Target, a DUF7660 domain-containing protein from bacteria: MNKDHDSYHLDKAIDAISSHIELAIFIQKLRQNLIDDPNGWENINLADFLDALASWTEDMDGYYKNTDQVDRLAQPDWKTFAEMLMAARIYE

Starting binder, a 67-residue minibinder: SEEEALKKFKKELRKIVEEYVKTGDKEKMRKAKDELVKKYKGKYRLVQLQLAGDGSYLFRKILKELQ

Predicted structure:
Amino acid sequence: MNKDHDSYHLDKAIDAISSHIELAIFIQKLRQNLIDDPNGWENINLADFLDALASWTEDMDGYYKNTDQVDRLAQPDWKTFAEMLMAARIYE
Amino acid sequence: SEEEALKKFKKELRKIVEEYVKTGDKEKMRKAKDELVKKYKGKYRLVQLQLAGDGSYLFRKILKELQ
Repeated sequence: MNKDHDSYHLDKAIDAISSHIELAIFIQKLRQNLIDDPNGWENINLADFLDALASWTEDMDGYYKNTDQVDRLAQPDWKTFAEMLMAARIYE
Repeated sequence: SEEEALKKFKKELRKIVEEYVKTGDKEKMRKAKDELVKKYKGKYRLVQLQLAGDGSYLFRKILKELQ
């Protein structure tokens, strides 16, 4: 129960994102993660996922402040979008 | 793992909320929450994502579940 191949997959994929192509790859990995490990998701259906995405996006300044990345709020990039999607998976 | 850390964090926060519901002691709750946040500072991306609202969002959800 302690092996979480999905956490390794998603973490590595986010760290590698530097282009829209890599973002697209991450999104497909996120889709596969839902199929393979639905229990790892707080927000399984589209409506709940979009609600969580909106809520986290409203709160995301706190994340970047808490992680000493405040400058990323002014200059979002492809990785920022991937983090929003990953957050929407688990944000409650 | 990241998933394990998130589960552990949620369990720890739930205990803080449970104690608060039992005692009504806001000062103890705030101190415990601050200590929990500090424990995870700079660690585990999923926990940091969940902490975007400094735990307030999840805290309120757990509180609602317990009432």

All structures and effects on binding described here are computed, not measured.

## Candidate 1

The binder's replacements are R to N at position 45, Q to F at 48 and K to N at 61. R45 pairs with target D11 and D15, Q48 rests on target Y63 and T67, and K61 pairs with target E42 and E92. With these changes, the complex is predicted to be much less stable than with the parent, here the starting binder. No reliable pose emerges, possibly because salt bridges are removed from separate acidic patches.

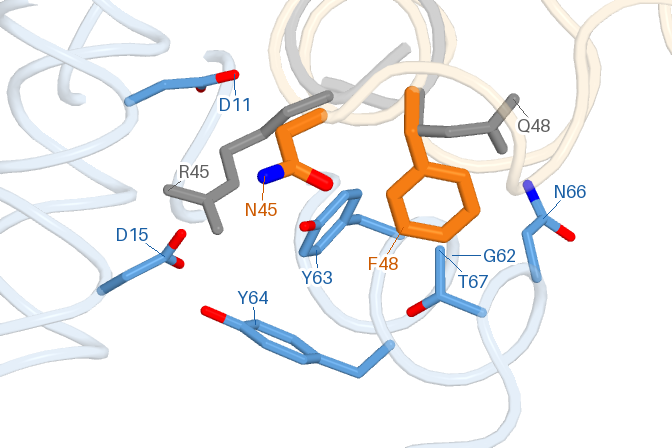
Replacements at binder positions 45 and 48, overlaid on the parent's pose near target D11, D15 and Y63, with old side chains gray, new ones orange and target residues blue. Each close-up shows one of several predicted models, with close polar atoms joined by dashes; the text counts only contacts that most of the models share.

## Candidate 2

E to K at position 2, E to Q at 3 and L to I at 49 alter residues touching, respectively, target D11, R89 and a hydrophobic patch of W56, Y63, M86 and A87. This variant's predicted hold is far weaker. Its placement is uncertain; isoleucine, branching close to the backbone, may fit the patch poorly.

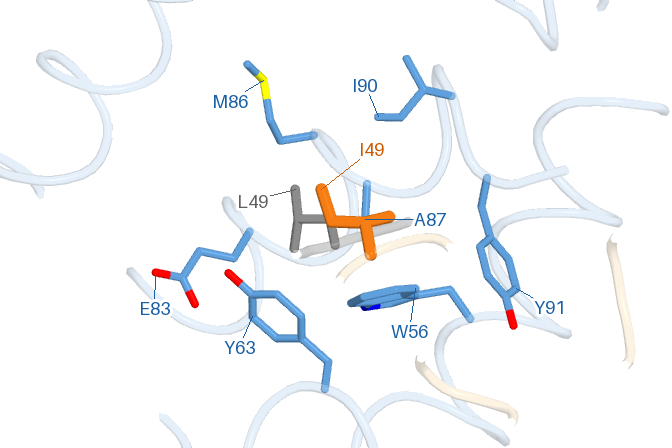
L to I at binder position 49, near target W56, Y63 and M86.

## Candidate 3

K to Y at position 10 replaces a partner of target E42 and E92, and Q to F at 48 a neighbor of target Y63 and T67. Predicted engagement fades sharply. The model finds no dependable arrangement, so lost charge and added bulk are both possible causes.

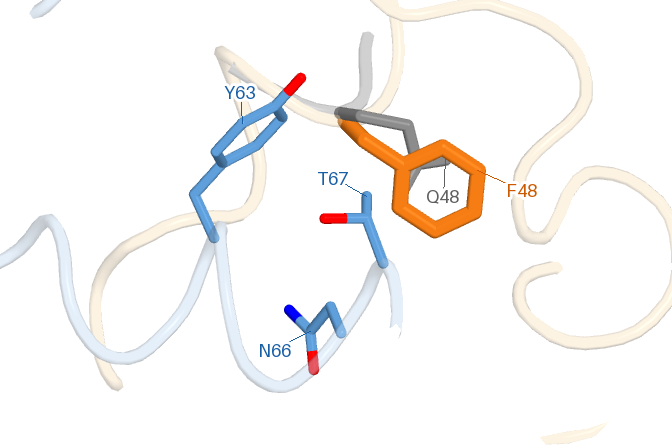
Q to F at binder position 48, near target Y63 and T67.

## Candidate 4

E to R at position 3 changes the partner of target R89, and Q to L at 50 a residue lying against target I90 and Y91. The complex is expected to be about as stable as before, and the parent stays. Binder R3 pairs with target D37 but approaches the like-charged target K3, while L50 preserves the packing. Gains and losses may cancel.

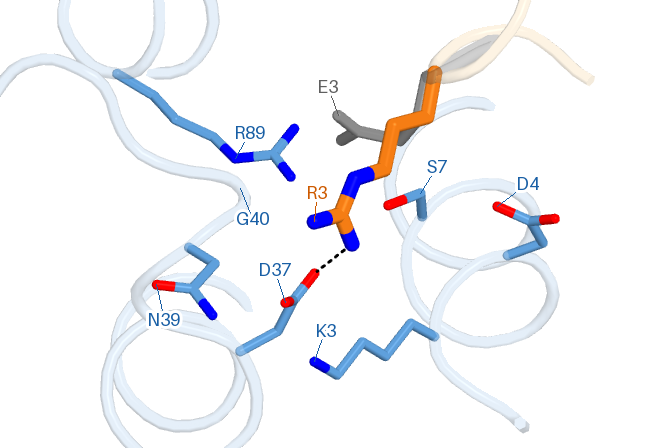
E to R at binder position 3, near target K3, D37 and R89.

## Candidate 5

This candidate combines L to F at position 6, Q to R at 50 and L to S at 51. L6 and Q50 both touch target I90, and L51's backbone hydrogen-bonds to target N66. The modelled hold is much weaker. No trustworthy pose results; larger side chains might crowd target I90.

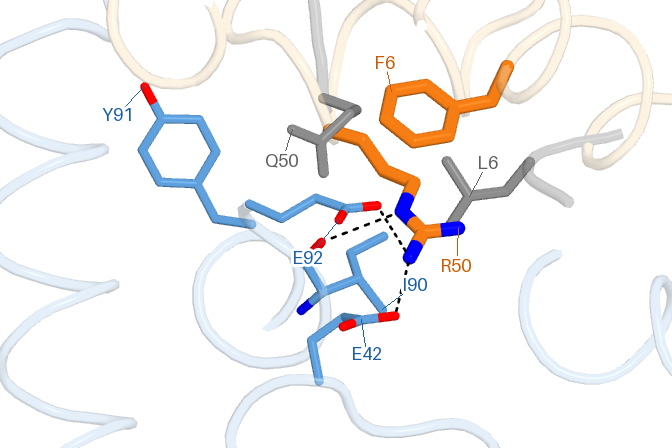
Replacements at binder positions 6 and 50, near target I90 and Y91.

## Candidate 6

L to A at position 6 shortens the side chain on target I90, and K to Q at 61 neutralizes a partner of target E42 and E92. Predicted engagement fades. The pose is unresolved, and either reduced packing or lost charge could contribute.

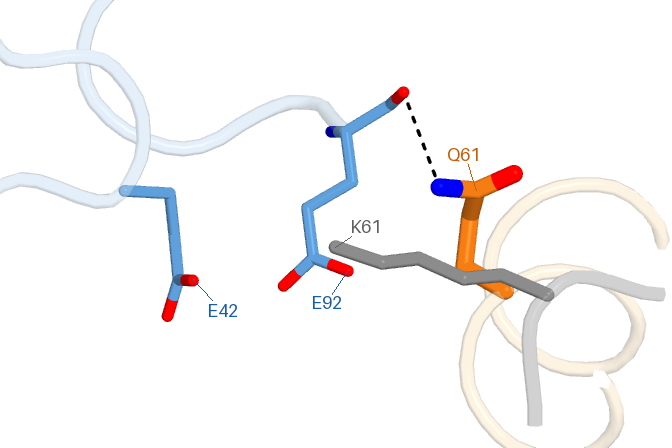
K to Q at binder position 61, near target E42 and E92.

## Candidate 7

The replacements are D to E at position 54, in a loop, and Y to R at 57, in the fourth helix. D54 hydrogen-bonds to target N66; Y57 hydrogen-bonds to target S55 and rests on Y91 and E92. Assuming the binder acquires both, the complex is predicted to be far more stable, and this candidate becomes the parent. R57 retains tyrosine's contacts and adds a salt bridge to target D51, while E54 has no lasting contact. Arginine's combination of length and positive charge plausibly explains the gain, although neither replacement is tested alone.

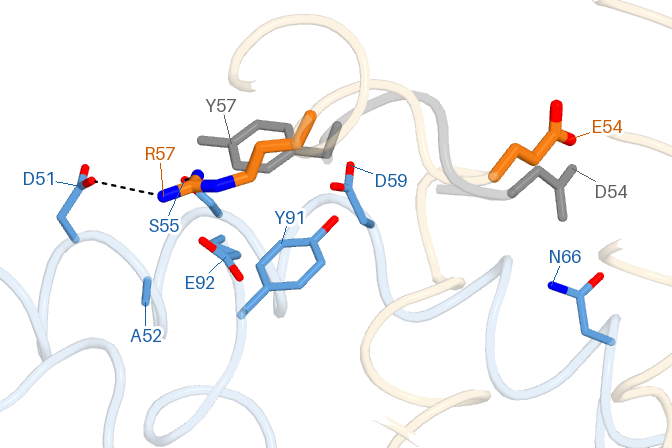
Replacements at binder positions 54 and 57, near target D51, S55, N66 and Y91.

## Candidate 8

The third helix receives R to L at position 45, L to M at 46 and L to I at 49. In this parent R45 pairs with target D11, D15 and E83, L46 touches target M86, and L49 occupies the hydrophobic patch. The computed hold is far weaker. L45 forms no salt bridges, I49 leaves target Y63 and M86, and several first-helix contacts disappear, suggesting that the binder shifts unfavorably.

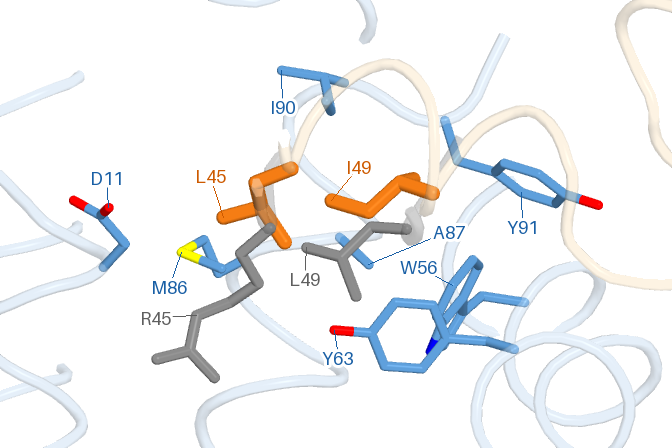
Replacements at binder positions 45 and 49, near target D11, W56 and M86.

## Candidate 9

R to Y at position 57 changes the partner of target D51, and L to A at 58 trims a residue on target E92. Predicted engagement drops steeply. Y57 offers target D51 a hydrogen bond in place of the salt bridge, while A58 still touches E92. This supports a role for charge at 57, though alanine may also cost packing.

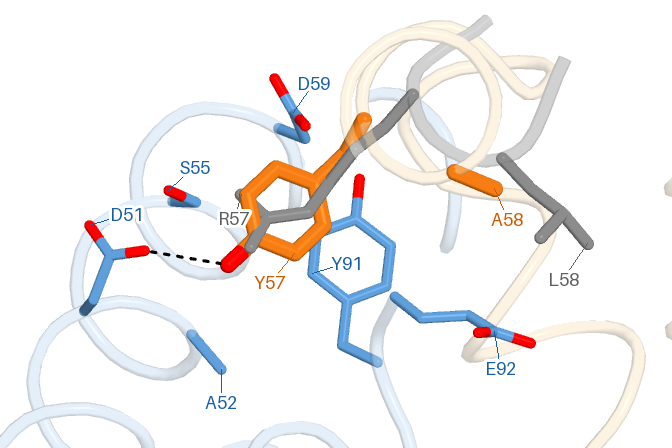
Replacements at binder positions 57 and 58, near target D51, Y91 and E92.

## Candidate 10

K to L at position 10 replaces a partner of target E42 and E92, and L to R at 49 the residue in the hydrophobic patch. The complex is expected to be much less stable. No convincing pose forms, perhaps because a charge now faces nonpolar surface and a nonpolar group faces acids.

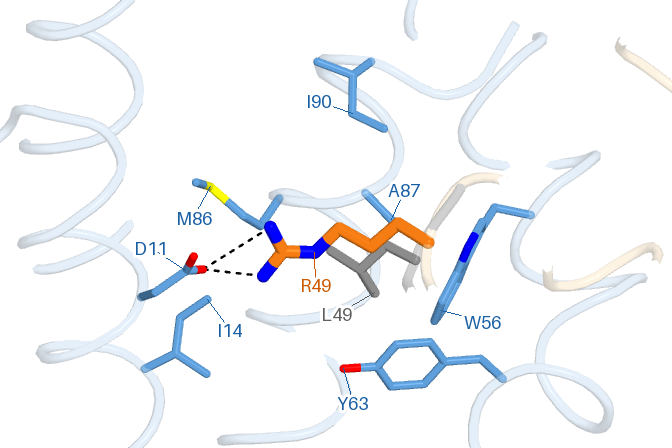
L to R at binder position 49, near target W56, Y63 and M86.

## Candidate 11

E to Q at position 3, L to F at 49 and L to R at 58 alter contacts with target R89, the hydrophobic patch and target E92, respectively. The predicted hold is far weaker. Q3 only hydrogen-bonds to R89, F49 extends to target E83, and R58 trades a backbone hydrogen bond with E92 for a salt bridge. Binder R45 loses E83, so the ring may displace it.

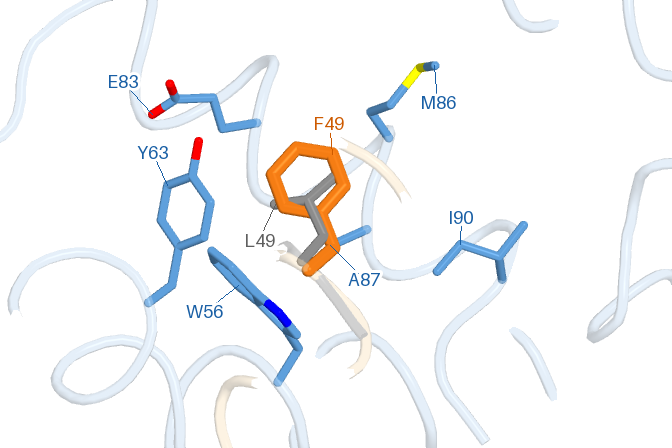
L to F at binder position 49, near target W56, Y63 and E83.

## Candidate 12

The replacements are R to E at position 45, L to M at 46 and L to F at 49, which face the target's D11, D15 and E83 cluster, M86 and the hydrophobic patch, respectively. Modelled engagement fades. F49 covers the patch, but M46 only grazes the target, and E45, though hydrogen-bonded to target Y63, probably repels E83.

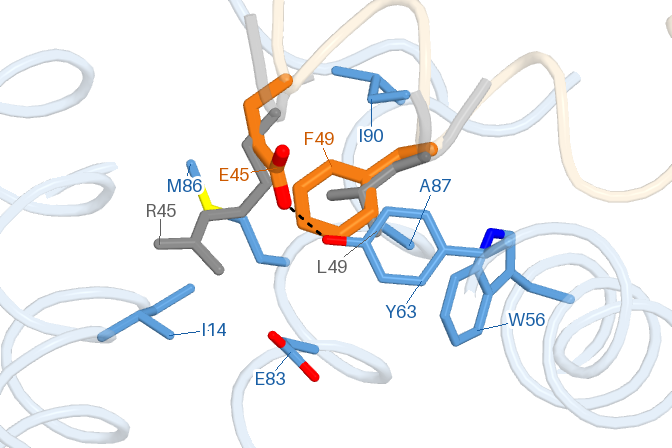
Replacements at binder positions 45 and 49, near target Y63, E83 and M86.

## Candidate 13

This candidate carries K to R at position 10, L to I at 49 and A to I at 52. K10 pairs with target E42 and E92, while L49 and A52 share target W56 and Y63. The complex is predicted to be far less stable. No pose is dependable; with charge conserved, awkward packing of the isoleucines is a reasonable suspect.

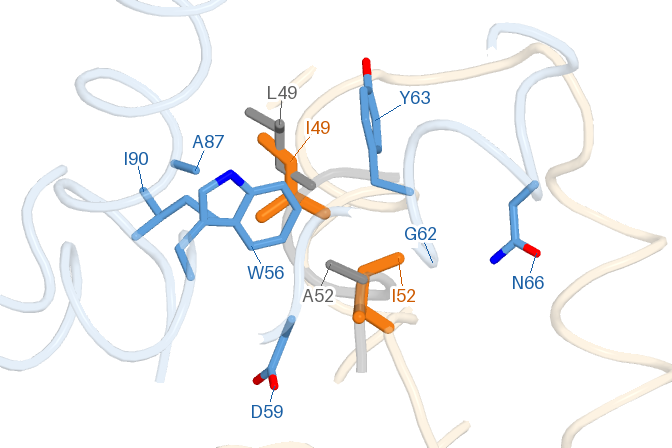
Replacements at binder positions 49 and 52, near target W56, D59 and Y63.

## Candidate 14

E to R at position 3 accompanies K to M at 33 and S to T at 56. E3 pairs with target R89; the others make no persistent target contact. This variant's predicted hold is stronger, and it becomes the parent. R3 pairs with target D37, binder Q50 hydrogen-bonds to the backbone of target E92, and the loop resettles, placing binder A52 on target Y91 and G53's backbone against N66. Since R3 brings no net gain in candidate 4, indirect effects of M33 or T56 may matter.

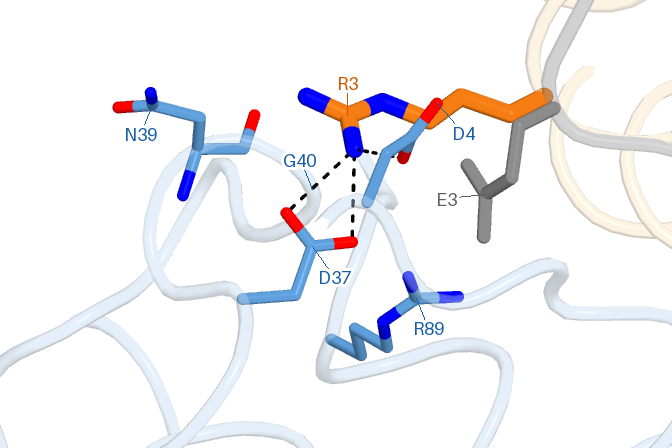
E to R at binder position 3, near target D37 and R89.

## Candidate 15

E to V at position 2 removes an acid beside target D11, and R to K at 45 changes the partner of target D11, D15 and E83. Computed engagement falls sharply. V2 touches target Y8, and K45 keeps a salt bridge only to E83. Lysine may be unable to span the acids as arginine's broad guanidinium group does.

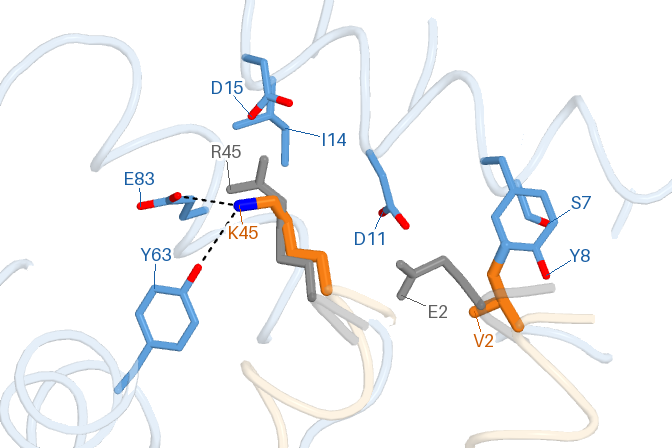
Replacements at binder positions 2 and 45, near target Y8, D11, D15 and E83.

## Candidate 16

The loop receives A to P at position 52, which touches target Y91, and G to D at 53, whose backbone bonds to target N66. The complex is expected to be less stable. P52 packs more widely, including on target W56 and Y63, but D53 loses the bond and approaches target D59. Repulsion or reduced loop flexibility may outweigh the packing.

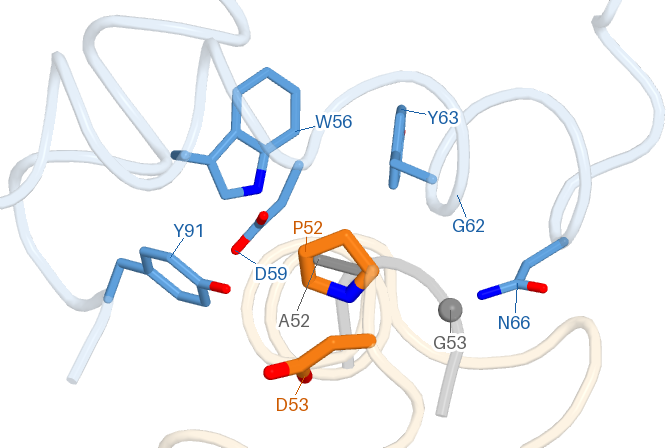
Replacements at binder positions 52 and 53, near target W56, D59 and N66.

## Candidate 17

E to R at position 2 reverses the charge beside target D11, and L to F at 46 enlarges the residue on target M86. The predicted hold is much weaker. R2 gains a salt bridge to D11, but F46 leaves M86 and binder L6 loses target I90. Disturbed packing may cost more than the bridge supplies.

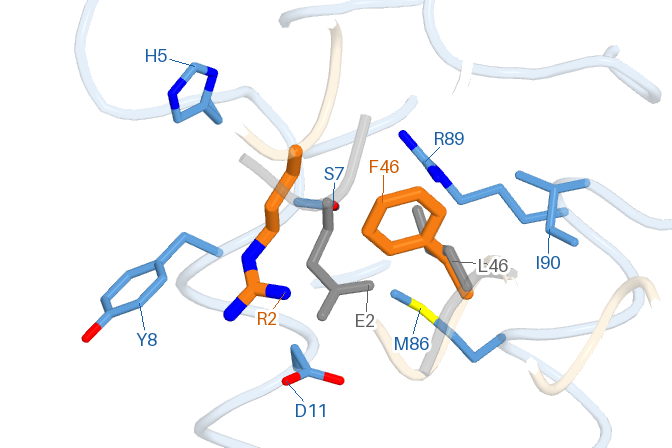
Replacements at binder positions 2 and 46, near target D11, M86 and I90.

## Candidate 18

The replacements are R to I at position 3, Q to T at 50 and A to T at 52. R3 pairs with target D37, Q50 bonds to target E92's backbone, and Q50 and A52 touch target Y91. Predicted engagement fades greatly. I3 rests on target G40, and T50 only brushes the surface. T52 hydrogen-bonds to Y91, apparently too little to offset the lost interactions.

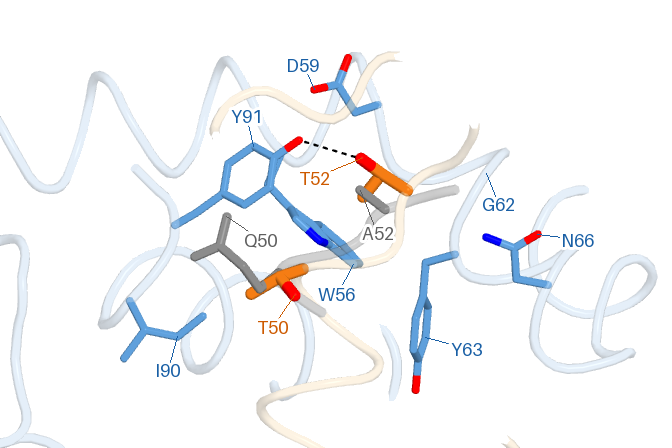
Replacements at binder positions 50 and 52, near target D59, I90 and Y91.

## What the predictions favor

Candidate 14 is the best design, predicted to bind far better than the starting binder. It carries R3, M33, E54, T56 and R57.

Final binder: SEREALKKFKKELRKIVEEYVKTGDKEKMRKAMDELVKKYKGKYRLVQLQLAGEGTRLFRKILKELQ

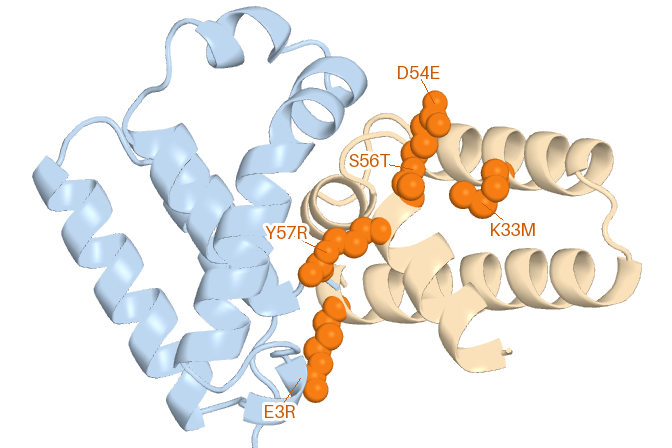
The final complex, with the target pale blue, the binder pale orange and side chains differing from the start as orange spheres.

The predictions favor a hydrophobic center surrounded by positive charges, although no replacement is tested singly. At the center, binder L49 suits target W56, Y63, M86 and A87, supported by L46 on M86 and L6 on I90. Around it, binder R45 spans target D11, D15 and E83, R57 reaches D51, K10 and K61 meet E92, and R3 pairs with D37. Binder Q48 rests on target Y63, Q50 reaches E92's backbone, and small A52 and G53 fit beside Y91 and N66.

The models disfavor designs with isoleucine, phenylalanine or arginine at binder position 49, phenylalanine at 6, 46 or 48, anything tried in place of arginine at 45, loss of charge at 10, 57 or 61, or an acid near target D59. An added contact seems of little value when it comes at the expense of this arrangement.